Side-chain replacements in a minibinder against a bacterial Nudix protein

The target is a bacterial Nudix hydrolase domain-containing protein.

Target sequence: MRHRVCAALIEEEQILMVELHTPSRTFWTLPGGGVENGETKEQAVVREVLEETHLHVTIERQLYEISINKGTETCFLVQRVANSAAPRLGIDPELPFDQQELRAVRFRPLKDLQDDPQIARLFTLL

Starting binder sequence: SNVFELVAGPLDILWQVAYQYIDFITPELQEIIKKYADKIDNAKTKENLLKALEEFLKALKEQKPKDPYNKQTVKDLINIIEGILKILRAN

Modelled complex:
Amino acid sequence: MRHRVCAALIEEEQILMVELHTPSRTFWTLPGGGVENGETKEQAVVREVLEETHLHVTIERQLYEISINKGTETCFLVQRVANSAAPRLGIDPELPFDQQELRAVRFRPLKDLQDDPQIARLFTLL
Amino acid sequence: SNVFELVAGPLDILWQVAYQYIDFITPELQEIIKKYADKIDNAKTKENLLKALEEFLKALKEQKPKDPYNKQTVKDLINIIEGILKILRAN
């Protein structure tokens, strides 16, 4: 297991999420991904948000870090850079549409996400 | 190392699901996930990786969860592992 990061971008009581597609199912999750060699966790989360959603963000603070053995997931509260355009789905140009991992990006109301374990964890930290 | 590159993406998704649920599932299921995360991380060959994933799959299928978070976790992990095994057996 390796280090990964994710971003909580919350505006108007909504949180930015991406819809991840696997061969077995799809599910909504926070923008994020693995930390690459030579970058910090902070650099990784800014990069992943830009790649997956086309938004430029800055970090406000760390919200949590979870470990499973040697692997970690670190979540950051982020803010959109002023005058940013609307979120737009990141596409891997090397893959056909039916092999894209991400299928959608949108702000989703927090009130609808009380039973989502990733989002439920955030309610105590915001 | 070529087969490890092929499954790196699906393995990352497997662990992303584990991170989502780890604090909301029973200690028994947590320990199963931790055990097989260690075995998978230590697998140095295709054969050892395949064996670790097959054992993990068996352990998950033996779970009879009644709790909704445990049920969803077991279902998600099984589905992802089966996809990884398909890739490994074909390559």

However plausible they seem, all structures and binding effects here are computed, not measured.

The first variant carries G83H, and the modelled interface improves. Glycine, in the binder's fourth helix, makes no steady contact with the target, whereas histidine rests against P23 in a target loop. The added ring-to-ring packing probably helps, as may removing a flexible glycine from a helix. G83H is kept.

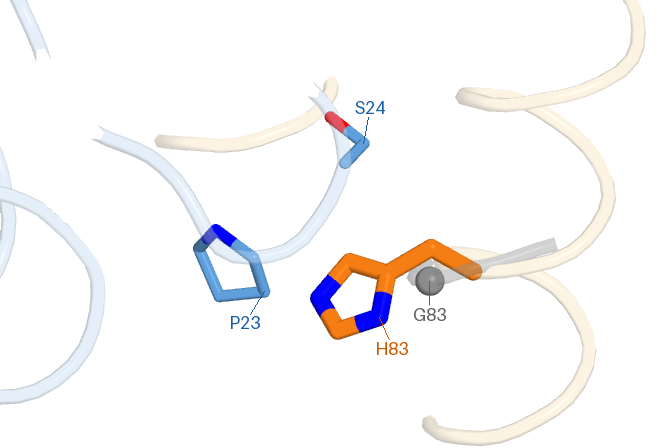
G83H beside target P23 and S24, with the old side chain gray, the new one orange and target residues blue. Throughout, dashed lines are the polar contacts of just the one model drawn; the discussion ignores those that don't recur across predictions.

Replacing that histidine with proline, H83P, lowers predicted affinity. Proline still touches target P23, but it lacks a backbone amide hydrogen and may distort the helix. Elsewhere, binder I13 loses contact with target F27. Histidine stays.

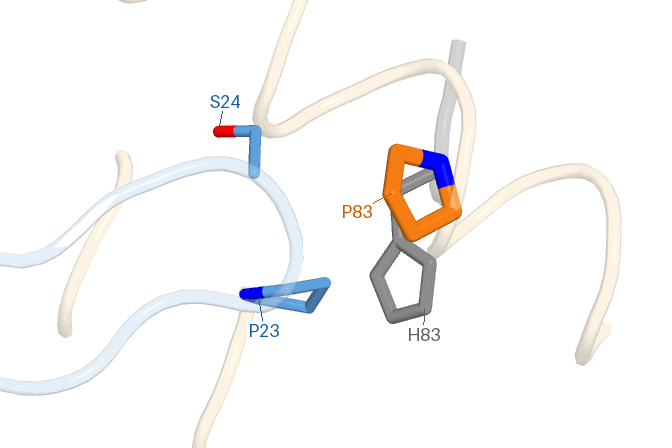
H83P with target P23 and S24.

With Q16F, in the binder's first helix, the modelled interface deteriorates sharply. Glutamine lies against target R4 and F27 and hydrogen-bonds to T29. Phenylalanine touches these and target L20, but cannot form the hydrogen bond, and binder I13 and Y19 lose contacts. The site seems to suit a slim, polar side chain better than a bulky ring, and Q16 is retained.

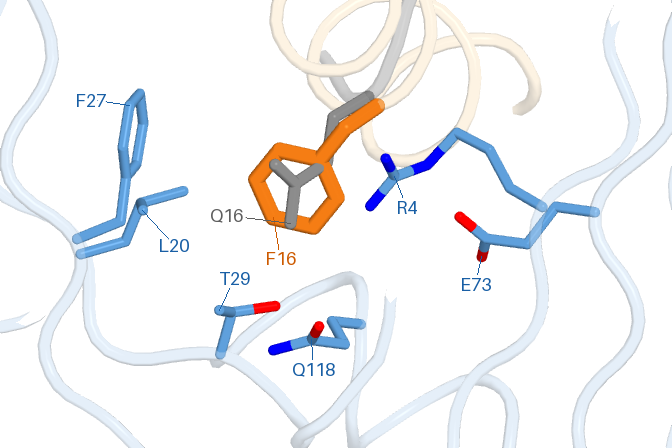
Q16F among target R4, L20, F27 and T29.

Predicted affinity is lower for I80M, in the fourth helix. Isoleucine touches target R25, while methionine meets target P23 instead. Binder D12 gains a salt bridge to target R4, but binder I13 parts from target T22 and F27. These mixed changes offer no clear explanation, and the variant is dropped.

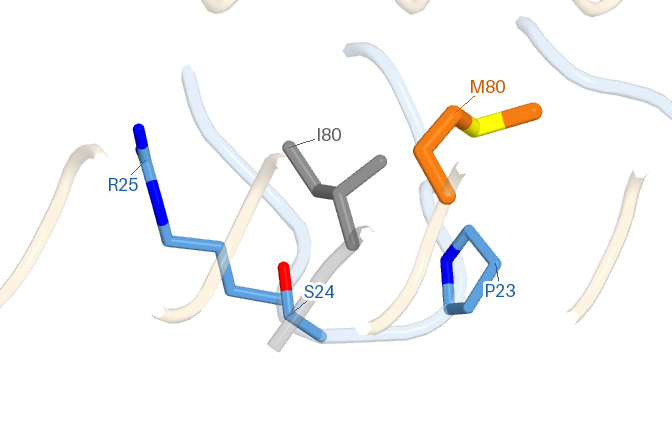
I80M near target P23, S24 and R25.

V17A, in the first helix, gives much lower predicted affinity. Valine sits against target R25; with alanine, the binder cannot be placed reliably on the target. Valine's branched side chain may provide support that a methyl group cannot, and it stays.

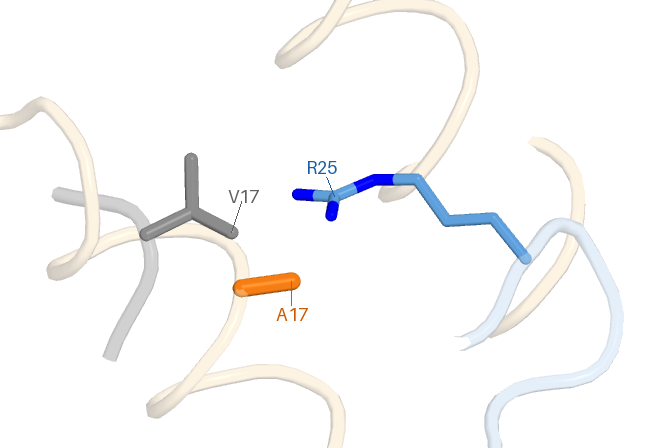
V17A beside target R25.

Y19F, also in the first helix, raises predicted affinity. Tyrosine lies against target R4, I66, I68 and G71 through E73, and hydrogen-bonds to the backbone of target R2 and T72. Phenylalanine gives up those bonds, keeps the packing and the backbone hydrogen bond to target R121, and also touches target M1 and S67. A nonpolar ring may settle better here without a hydroxyl to accommodate. This becomes the best design so far.

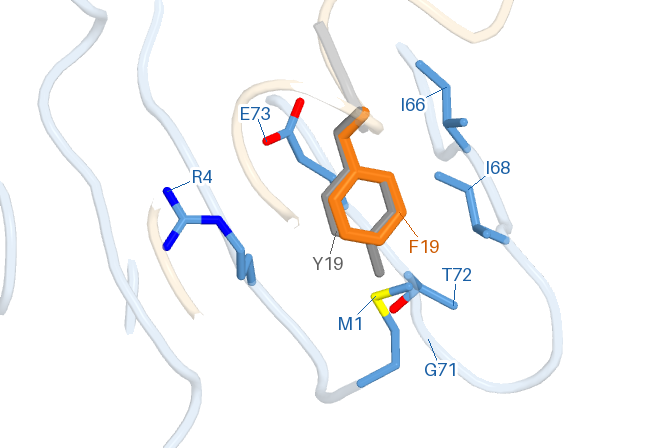
Y19F among target M1, R4, I66, I68, G71, T72 and E73.

The next variant combines D23P and K34M, and the modelled interface deteriorates severely. Beforehand, D23 in a binder loop forms a salt bridge with target R121, and the backbone of K34, in the second helix, hydrogen-bonds to target N69. Afterwards, no dependable binding arrangement emerges. Proline may reshape the loop, but the two effects cannot be separated. Neither replacement is kept.

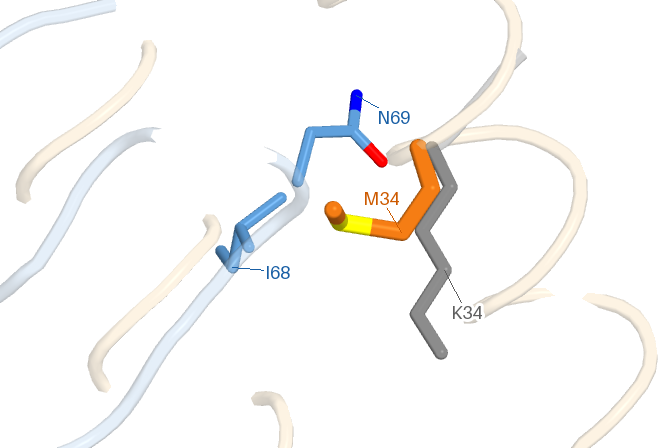
K34M near target I68 and N69, with the variant laid onto the earlier design's pose.

Pairing Q16E with F19V leaves predicted affinity far lower. The binder's placement becomes uncertain, so new contacts cannot be read. Glutamate puts a charge where a neutral amide bonded to target T29, and valine is much smaller than the ring that covered target I66, I68 and their neighbours. Either could be responsible, and both are discarded.

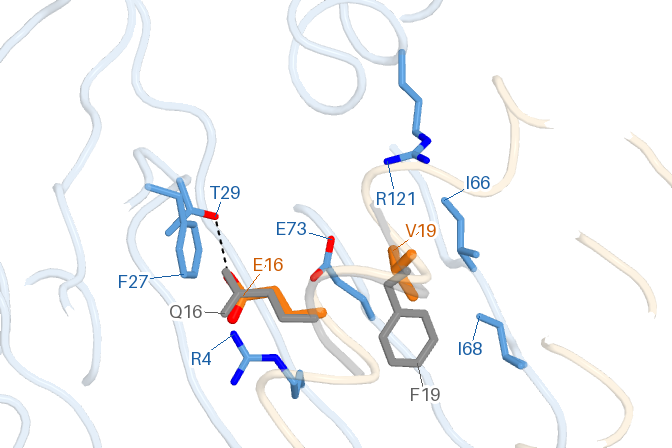
Q16E and F19V with target R4, F27, T29, I66, I68 and E73.

Q20T together with H83Y leaves predicted affinity about the same. In the first helix, threonine trades glutamine's hydrogen bond to target Q118 for contact with target P117, while its backbone still bonds to target R121. Tyrosine meets target P23 as histidine does, suggesting that either ring can serve. The best design so far is unchanged.

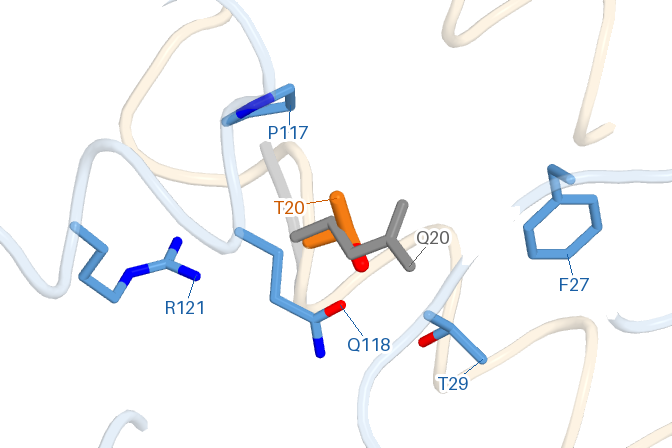
Q20T near target P117, Q118 and R121.

With V17N and D23E, the modelled interface deteriorates greatly. Valine's light touch on target R25 and aspartate's salt bridge to target R121 give way to a complex too uncertain to interpret. Since glutamate preserves the charge, suspicion falls on losing valine, though this pair does not isolate it. Both are set aside.

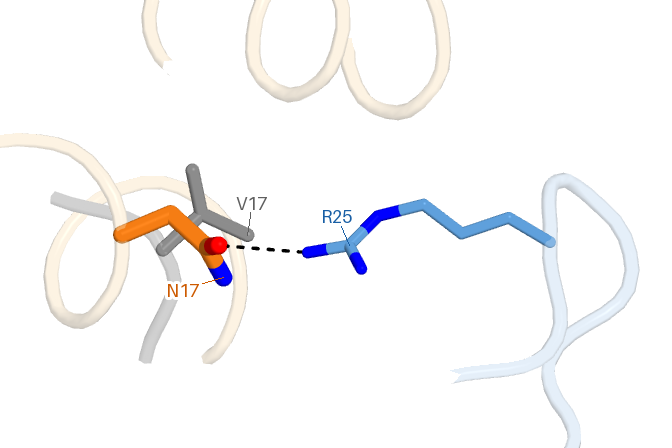
V17N beside target R25.

Q20T alone makes little difference to predicted affinity. Threonine touches target P117 and Q118, perhaps offsetting the lost hydrogen bond to Q118. The bond to target R121 survives, since it comes from the binder's backbone. The best design so far keeps glutamine.

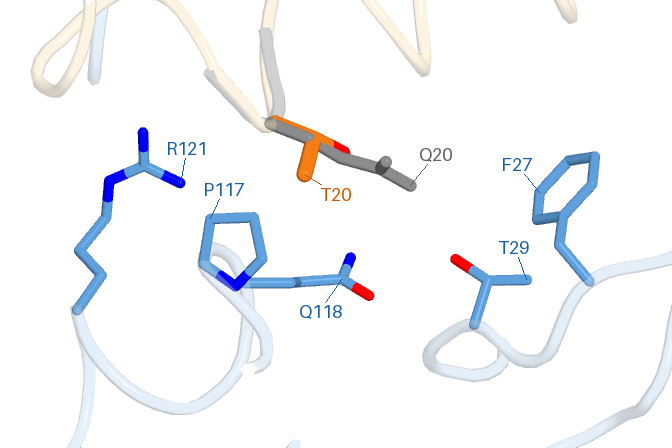
Q20T with target F27, T29, P117, Q118 and R121.

Predicted affinity falls steeply with I33S, in the second helix. Isoleucine only grazes target I68, yet the serine variant has no reliable position on the target. That contact hardly explains so large an effect; isoleucine may instead help hold the binder's helices together. It is retained.

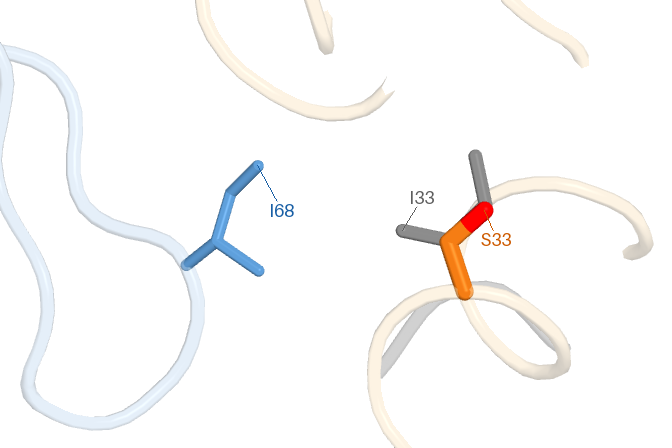
I33S near target I68, with the variant laid onto the earlier design's pose.

The modelled interface holds roughly steady with D23N. Neutral asparagine loses the salt bridge and only brushes target I66 and R121, while binder K34 gains contact with target N69. The charge therefore seems dispensable when the side chain keeps a similar shape. The replacement is not carried forward.

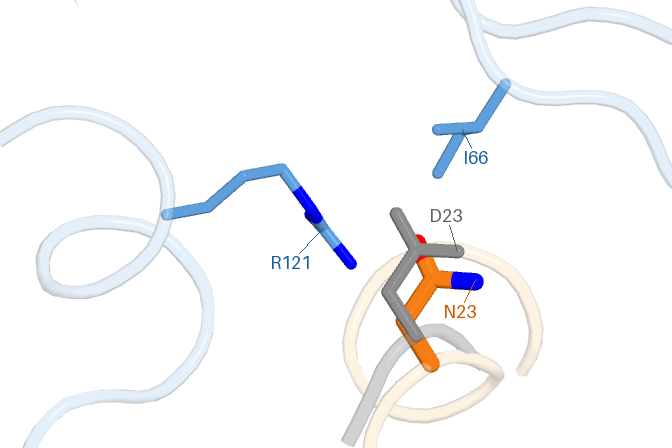
D23N with target I66 and R121.

Combining I13E with Q20T gives higher predicted affinity. In the first helix, isoleucine touches target T22, F27 and Q100. Glutamate instead lies along target T22 and R25, forming a hydrogen bond with the first and a salt bridge with the second. Threonine again exchanges target Q118 for P117. Because Q20T alone changes little, glutamate's polar pairing probably supplies the gain. Both replacements enter the best design so far.

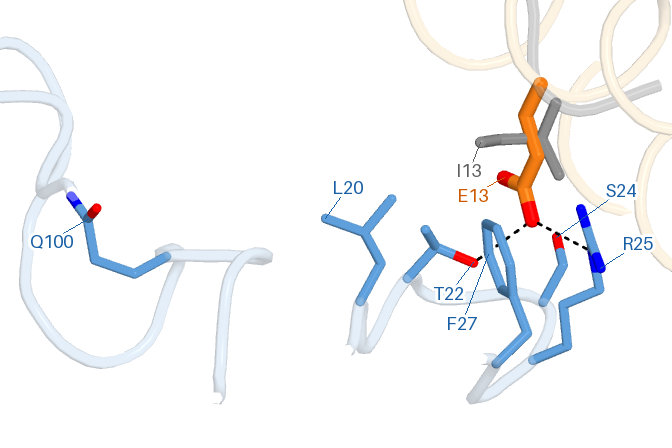
I13E among target T22, R25, F27 and Q100.

V17Q makes the modelled interface deteriorate sharply. Glutamine presses on target R25, which valine only skims, but the whole binder shifts. Binder Q16 loses target F27 and its hydrogen bond to T29, and binder W15 moves from target M1 to N69. The longer, polar side chain appears to disturb how the first helix sits, so valine remains.

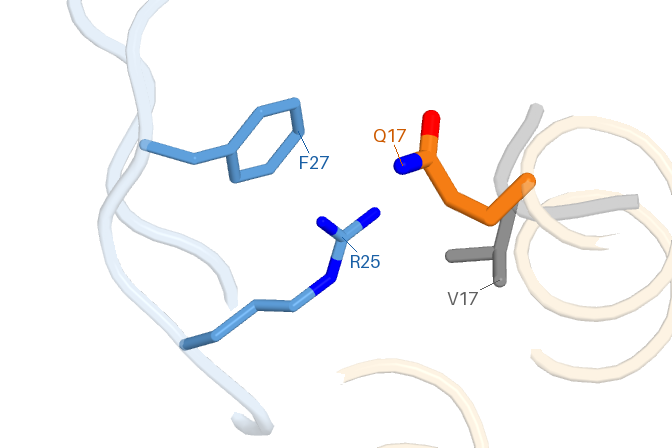
V17Q beside target R25 and F27.

For Q16H with F19V, predicted affinity is lower. Histidine touches target T29 but lacks glutamine's hydrogen bond and its contacts with target R4 and F27. Valine still reaches target I66, I68 and E73, but not M1, R4, G71 or T72. Both positions lose contacts, so neither can be singled out, and the variant is dropped.

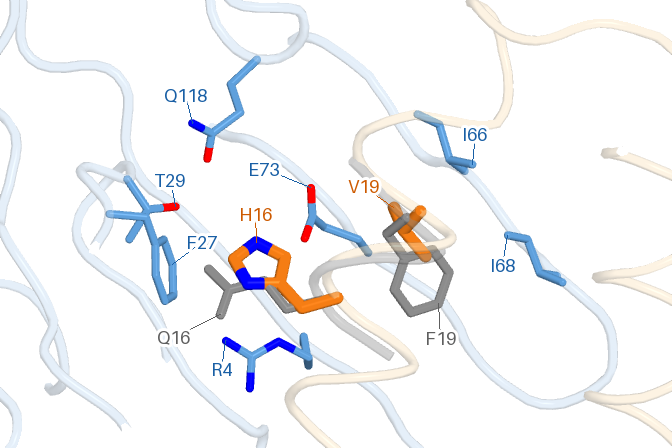
Q16H and F19V with target R4, F27, T29, I66, I68 and E73.

The best design overall carries I13E, Y19F, Q20T and G83H. Its interface is confidently modelled, and its predicted affinity is far higher than that of the starting design.

Final binder sequence: SNVFELVAGPLDELWQVAFTYIDFITPELQEIIKKYADKIDNAKTKENLLKALEEFLKALKEQKPKDPYNKQTVKDLINIIEHILKILRAN

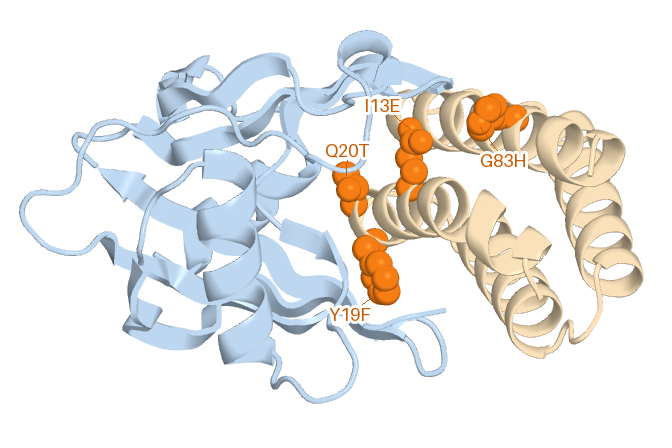
The final complex, with the target pale blue, the binder pale orange and side chains that differ from the start as orange spheres.

Against this target, the predictions favor an interface built around the binder's first helix. They prefer phenylalanine at position 19, spread over the target strands around I66 and I68; glutamine at 16, hydrogen-bonded to target T29; and glutamate at 13, paired with target T22 and R25. In the fourth helix, they favor a ring at 83 against target P23, either histidine or apparently tyrosine. Binder position 20 accepts glutamine or threonine, and 23 accepts aspartate or asparagine.

The predictions also favor keeping binder V17, I33 and I80, branched hydrophobic residues that seem to matter more than their modest target contacts suggest. They argue against proline at 83, phenylalanine at 16, and smaller or polar side chains at 17 and 33. Shrinking position 19 to valine also looks unfavorable, although that evidence comes only from paired replacements.